Substitutions in a minibinder against a Micromonospora DUF6287 protein

The target is a DUF6287 domain-containing protein from an unclassified Micromonospora: MSVRRTWTLLVSLLLVGGCAWGCGPVGPSPHLTQEELAGTWVNDQGATLEVNSDGTFTAAALRACATKDEPLDFEPDSGQGTWELEAPEALSPYQTVNLRFGPPENFAWDDWLADDDEMFFFIGDPDSNERCTFRRK

The starting binder has 66 residues: MPEEIRRALVRLYRKLQILKPNLRHVYDAYAEDPEDPENREAMEIIAELKEITSRDMERVRALLRQ

Computed backbone of the complex, before any changes:
Amino acid sequence: MSVRRTWTLLVSLLLVGGCAWGCGPVGPSPHLTQEELAGTWVNDQGATLEVNSDGTFTAAALRACATKDEPLDFEPDSGQGTWELEAPEALSPYQTVNLRFGPPENFAWDDWLADDDEMFFFIGDPDSNERCTFRRK
Amino acid sequence: MPEEIRRALVRLYRKLQILKPNLRHVYDAYAEDPEDPENREAMEIIAELKEITSRDMERVRALLRQ
């Protein structure tokens, strides 16, 4: 694979993000704001995530849809902490939400994703399309 | 395995996990005009990156099960 072809791919990836709104299957990237993310989010399994406008959150029963035998279930079931919404990226169909759990968990959960009115995290390989999805209450 | 290493591997797995939808997103953009030779080449490279990412996820998972 030539360096020139790799460089062209990277430049093309950047240019795709500059395409006019709605001009292909890429579609518009999410443009959530912190104000829009604030609120109470629930899933069908009974999990809750309270996202406060002051930058704090409270979560309960998050493992309601977590996998049963995956070593990747280190994530907290419940707790509280601070959150941050990452800026949208042109090459991503989602914005990333970072949840930093305080004591006793002291855990950074950096892979929550948000799109439109949904927040979620993937369960296993995304190709299986399994996710734990939260919607506004 | 030391707990710090386990946590780093879990983080790596999660980063690979969120990379895959991004690769799919870009692939679909190039797939709008698959007759363009440059787009076909980009689609091929992105498909290879998806396969590598999936393989790396499996490898990290295998380490976590040790």

The binder's two helices lie against a loop-rich site that includes the target's D69–E75, A90–Y94, F107–L113 and F122–D127, where acidic and hydrophobic side chains mingle. All structures and binding effects here are model predictions, not experimental findings. Every substitution is in the binder, and each mutant is compared with the parent sequence, the best design up to that point.

What does V10R do to binding? It is predicted to strengthen it. On the first helix, valine touches the target's F74. Arginine keeps that contact and adds a salt bridge to the neighbouring E75, probably because its long stem can lie against the ring while its charged tip reaches the acid. The binder shifts, bringing its R14 against the target's W109. V10R is carried forward.

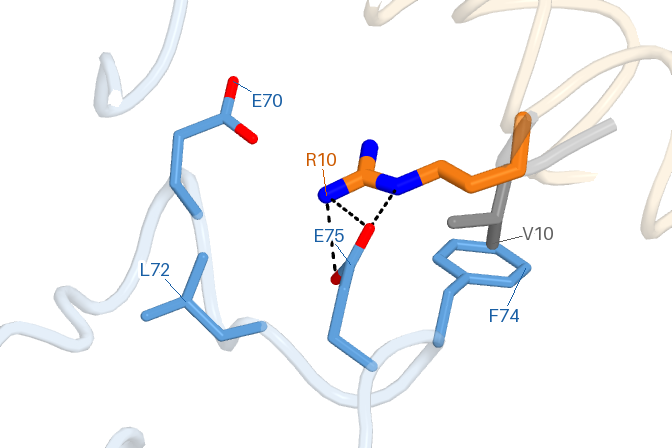
V10R near the target's F74 and E75, with the old side chain gray, the new one orange and target residues blue. The close-ups each come from a single predicted structure, whose polar contacts are dashed; the text follows the consensus of the predictions, so the two can differ.

Does the R10L/K20M mutant bind less or more avidly than the parent sequence? Much less avidly, the model predicts. Leucine touches the target's F74 and F107 but gives up the bridge to E75. Methionine, farther along the first helix, keeps the target's P126 but loses lysine's bridges to D125 and D127. Lost charge pairing is a likely cause, though the blame cannot be divided.

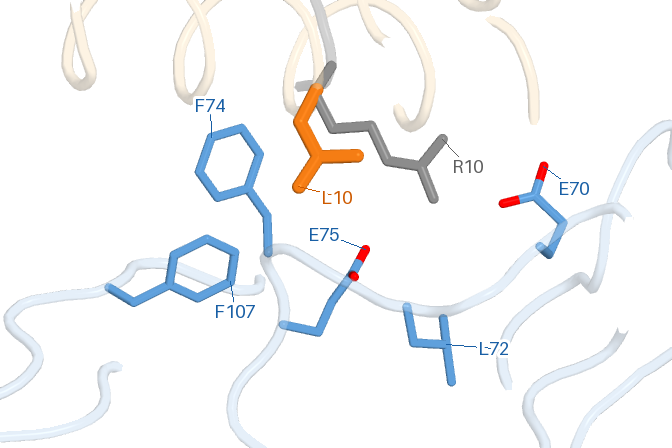
R10L with the target's F74, E75 and F107.

How does R7H affect complex formation? It is predicted to disfavour it strongly. R7, early in the first helix, has no steady target contact, whereas histidine meets the target's F107. The binder moves, however, and its R14 loses a salt bridge to the target's D111. The new contact may come at the expense of a better placement.

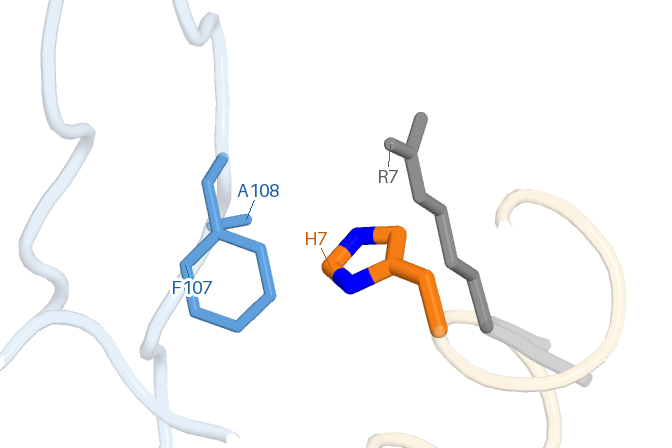
R7H beside the target's F107 and A108.

Does R10M reduce binding? Yes, predicted binding falls sharply. Methionine still rests against the target's F74, but the bridge to E75 disappears and the pose shifts. Since methionine is also long and flexible, the result points to arginine's charge as the missing ingredient.

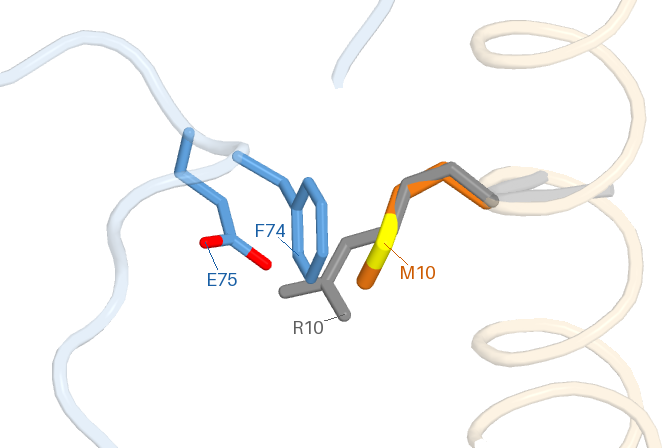
R10M near the target's F74 and E75, with the old binder overlaid on the new pose.

Would I18V/M57T be preferred over the parent sequence? No, the parent is predicted to bind far better. In the parent, I18 on the first helix touches the target's L113, and M57 on the second lies against the target's D125 and P126. With both shortened, the model finds no reliable placement, and this mutant alone cannot show which substitution is responsible.

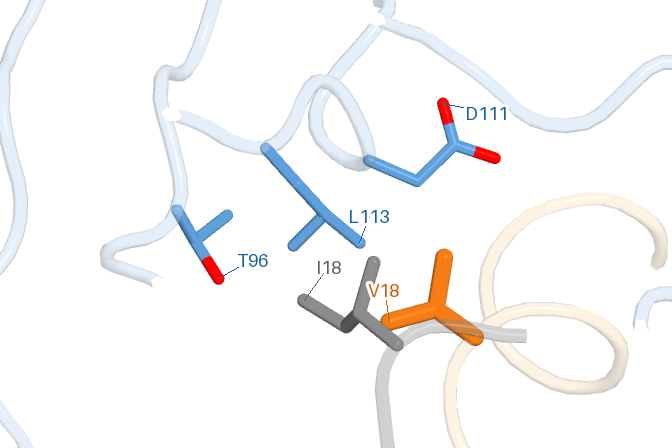
I18V with the target's T96, D111 and L113.

What does M57E do to binding? It greatly weakens predicted binding, leaving the binder's position uncertain. Glutamate puts a negative charge where methionine met the target's D125 and P126. It is probably a poor partner for the proline ring, and the aspartate may repel it.

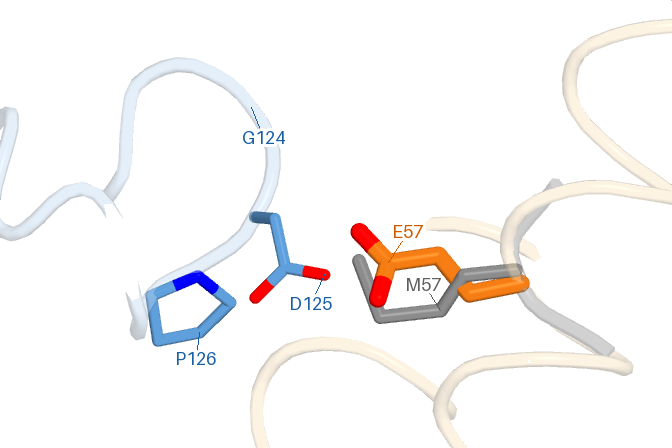
M57E beside the target's G124, D125 and P126.

Does I18V alone bind less or more avidly than the parent sequence? More avidly, according to the model. Valine keeps the contact with the target's L113 despite having one carbon fewer. The binder shifts, and its K50 forms a salt bridge with the target's D127, so the smaller side chain may let it settle better. This also implicates M57T in the earlier double mutant. I18V is carried forward.

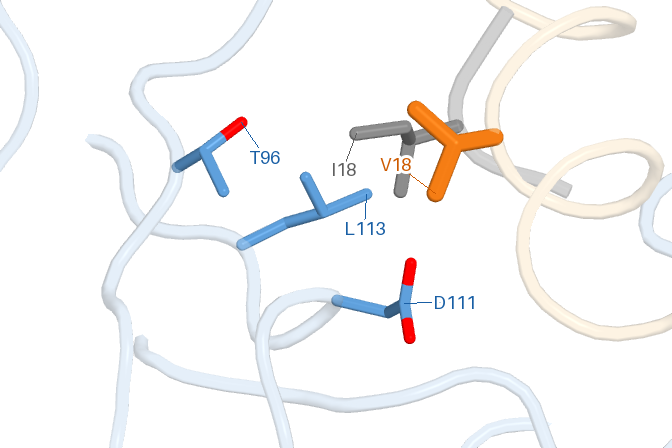
I18V near the target's T96, D111 and L113.

How does H25M affect complex formation? It is predicted to disfavour it heavily. Both side chains, late in the first helix, lie along the target's L91, S92 and P93, but only histidine hydrogen-bonds to the backbone of A90. The binder's N22 also loses its packing against the target's S92. This loop seems to suit a polar ring better than a greasy chain.

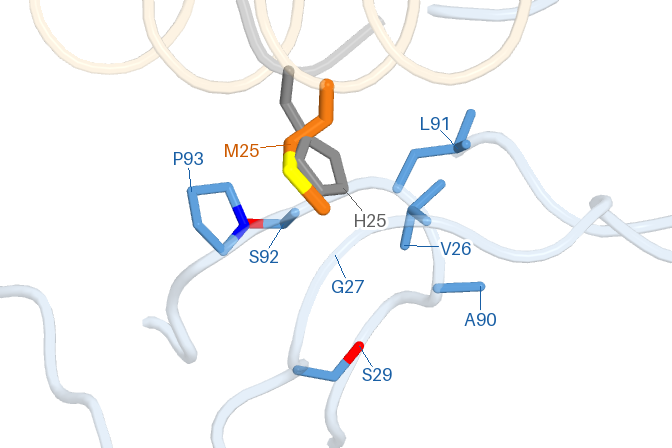
H25M at the target's A90–P93 loop.

Does K20A/H25L reduce binding? Yes, the predicted loss is large, and no dependable pose emerges. Alanine cannot make lysine's bridges to the target's D125 and D127, and leucine cannot make histidine's hydrogen bond to the target's A90. Either loss, or both, could be responsible.

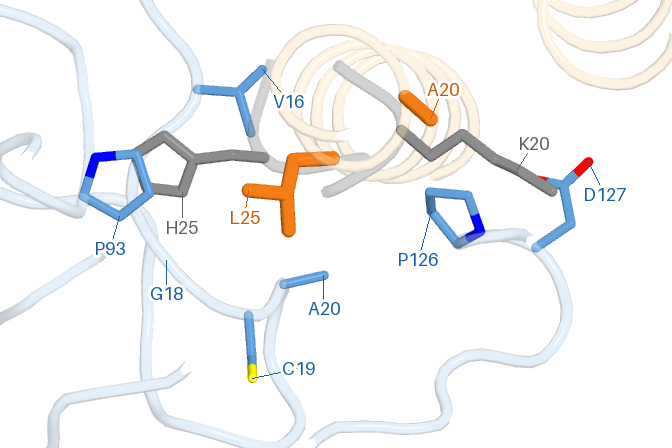
K20A/H25L with target residues including P93, P126 and D127.

Would M57A be preferred over the parent sequence? No, the parent is expected to bind much better, and the mutant cannot be placed with confidence. Alanine adds no charge, but is presumably too short to cover the target's P126 as methionine does. Together with threonine and glutamate, it suggests that this position needs both length and nonpolar character.

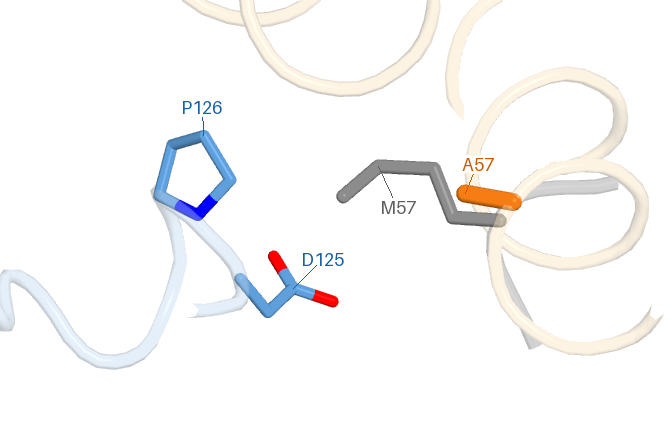
M57A beside the target's D125 and P126.

What does K15H do to binding? It severely weakens predicted binding, and the pose becomes unreliable. From the middle of the first helix, lysine forms salt bridges with the target's D110 and D111. Histidine is shorter and mostly uncharged at neutral pH, which probably leaves these acids without a good partner.

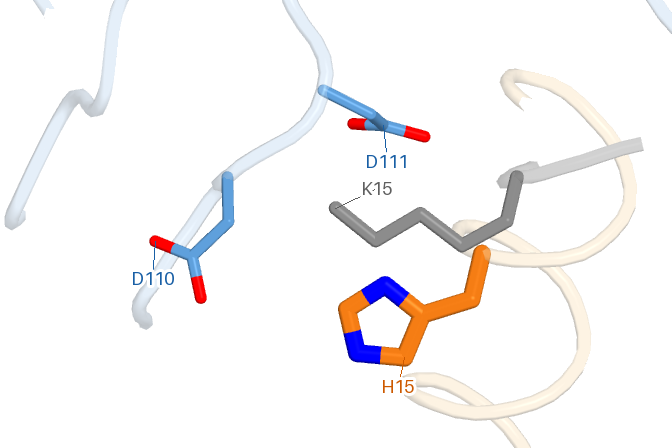
K15H near the target's D110 and D111.

Does E41Q/L64Y bind less or more avidly than the parent sequence? More avidly, by prediction. Both positions are on the second helix. Glutamine gives up a salt bridge to the target's R5 and makes no lasting contact. Tyrosine, like leucine, touches the target's F74, now offering it an aromatic partner. Next door, the binder's R65 gains contact with the target's P71 and a bridge to D73. Neither substitution is tested alone, so the credit goes to the pair, and both are carried forward.

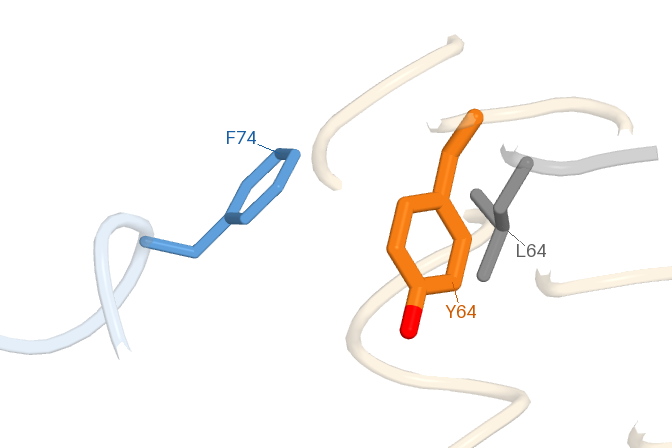
L64Y beside the target's F74.

How does R10W affect complex formation? It is predicted to disfavour it. Tryptophan spreads across the target's F74, E75 and F107 but cannot form arginine's salt bridge. The binder's R11 and K15 also lose their bridges to the target's D110. The broader surface apparently does not repay the lost charge pairing.

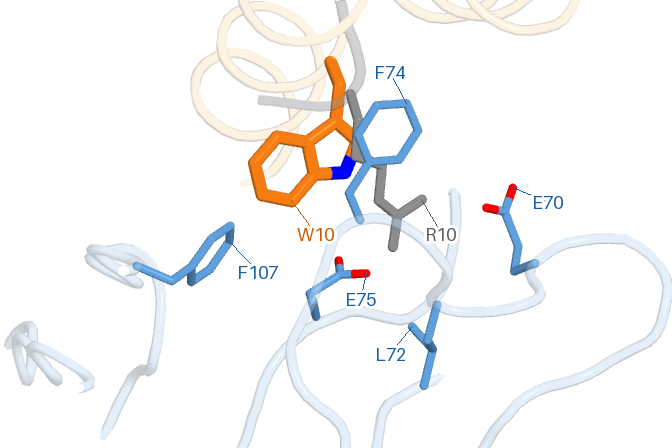
R10W with the target's F74, E75 and F107.

Does K20R reduce binding? No, predicted binding holds. Arginine reproduces lysine's bridges to the target's D125 and D127 and its contact with P126, suggesting that either long, positive side chain serves. The parent sequence keeps K20.

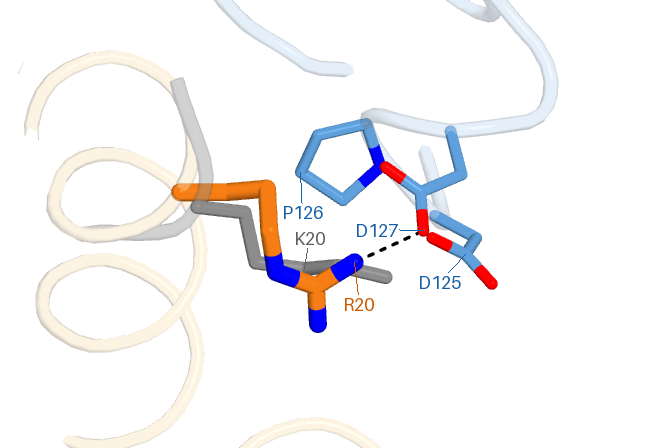
K20R at the target's D125, P126 and D127, with the old binder overlaid on the new pose.

Would A29E/E38Q be preferred over the parent sequence? No, neither is predicted to bind notably better. Position 29 on the first helix and position 38 on the second make no steady target contact before or after, which probably explains the indifference. These substitutions are not kept.

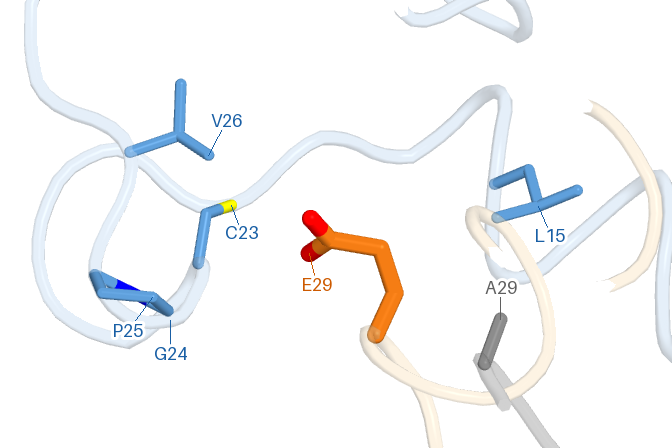
A29E with target residues including G24, P25 and V26.

What does K15R do to binding? Nothing notable, as predicted binding stays level. Arginine retains the bridge to the target's D110 but not the one to D111. Given the result with histidine, a long, positive side chain seems to matter more than the exact pairing. K15 remains.

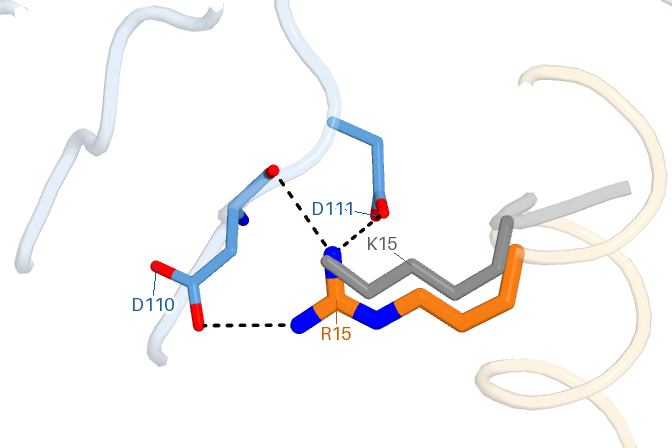
K15R near the target's D110 and D111.

Does R10Y bind less or more avidly than the parent sequence? Far less avidly, in the model. Tyrosine touches the target's F74 and E75, replacing the salt bridge with a hydrogen bond, while the binder's R14 loses contact with the target's W109. A neutral donor seems a poor substitute for charge, though the contacts do not explain why tyrosine costs more than tryptophan.

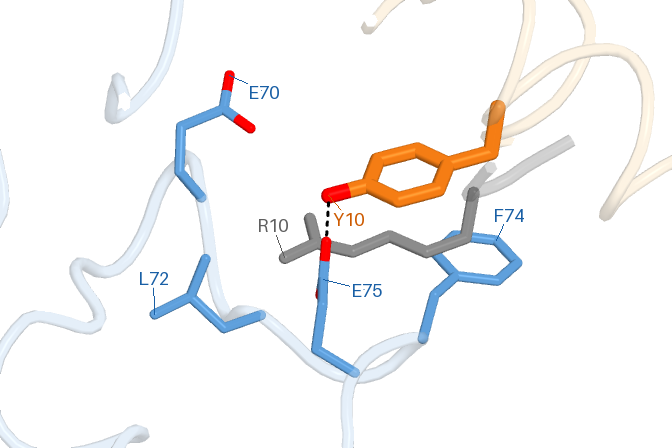
R10Y with the target's F74 and E75.

The best design overall is V10R/I18V/E41Q/L64Y, which has a confidently modelled interface and is predicted to bind far better than the start: MPEEIRRALRRLYRKLQVLKPNLRHVYDAYAEDPEDPENRQAMEIIAELKEITSRDMERVRALYRQ

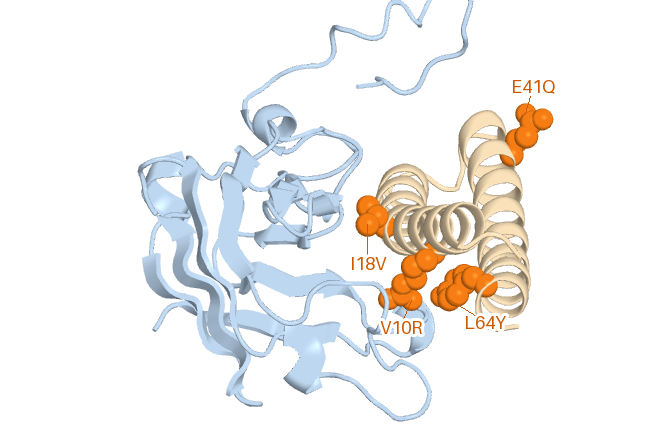
The final complex, with the target pale blue, the binder pale orange and side chains that differ from the start as orange spheres.

What does this target want from a binder? The predictions favour long, positive side chains facing its acids: arginine at binder position 10 for the target's E75, and lysine or arginine at 15 for D110 and at 20 for D125 and D127. The binder's R14 and Q17 also sit in the heart of the interface, though neither is varied here.

Around these charges, the predictions favour valine at 18 against the target's L113, histidine at 25 along its L91–P93 loop and methionine at 57 over its P126. Tyrosine at 64, beside the target's F74, is favoured together with glutamine at 41. They argue against uncharged residues at 10, histidine at 7 or 15, methionine at 25, and short or acidic residues at 57. Extra hydrophobic contact does not make up for a lost salt bridge in these mutants.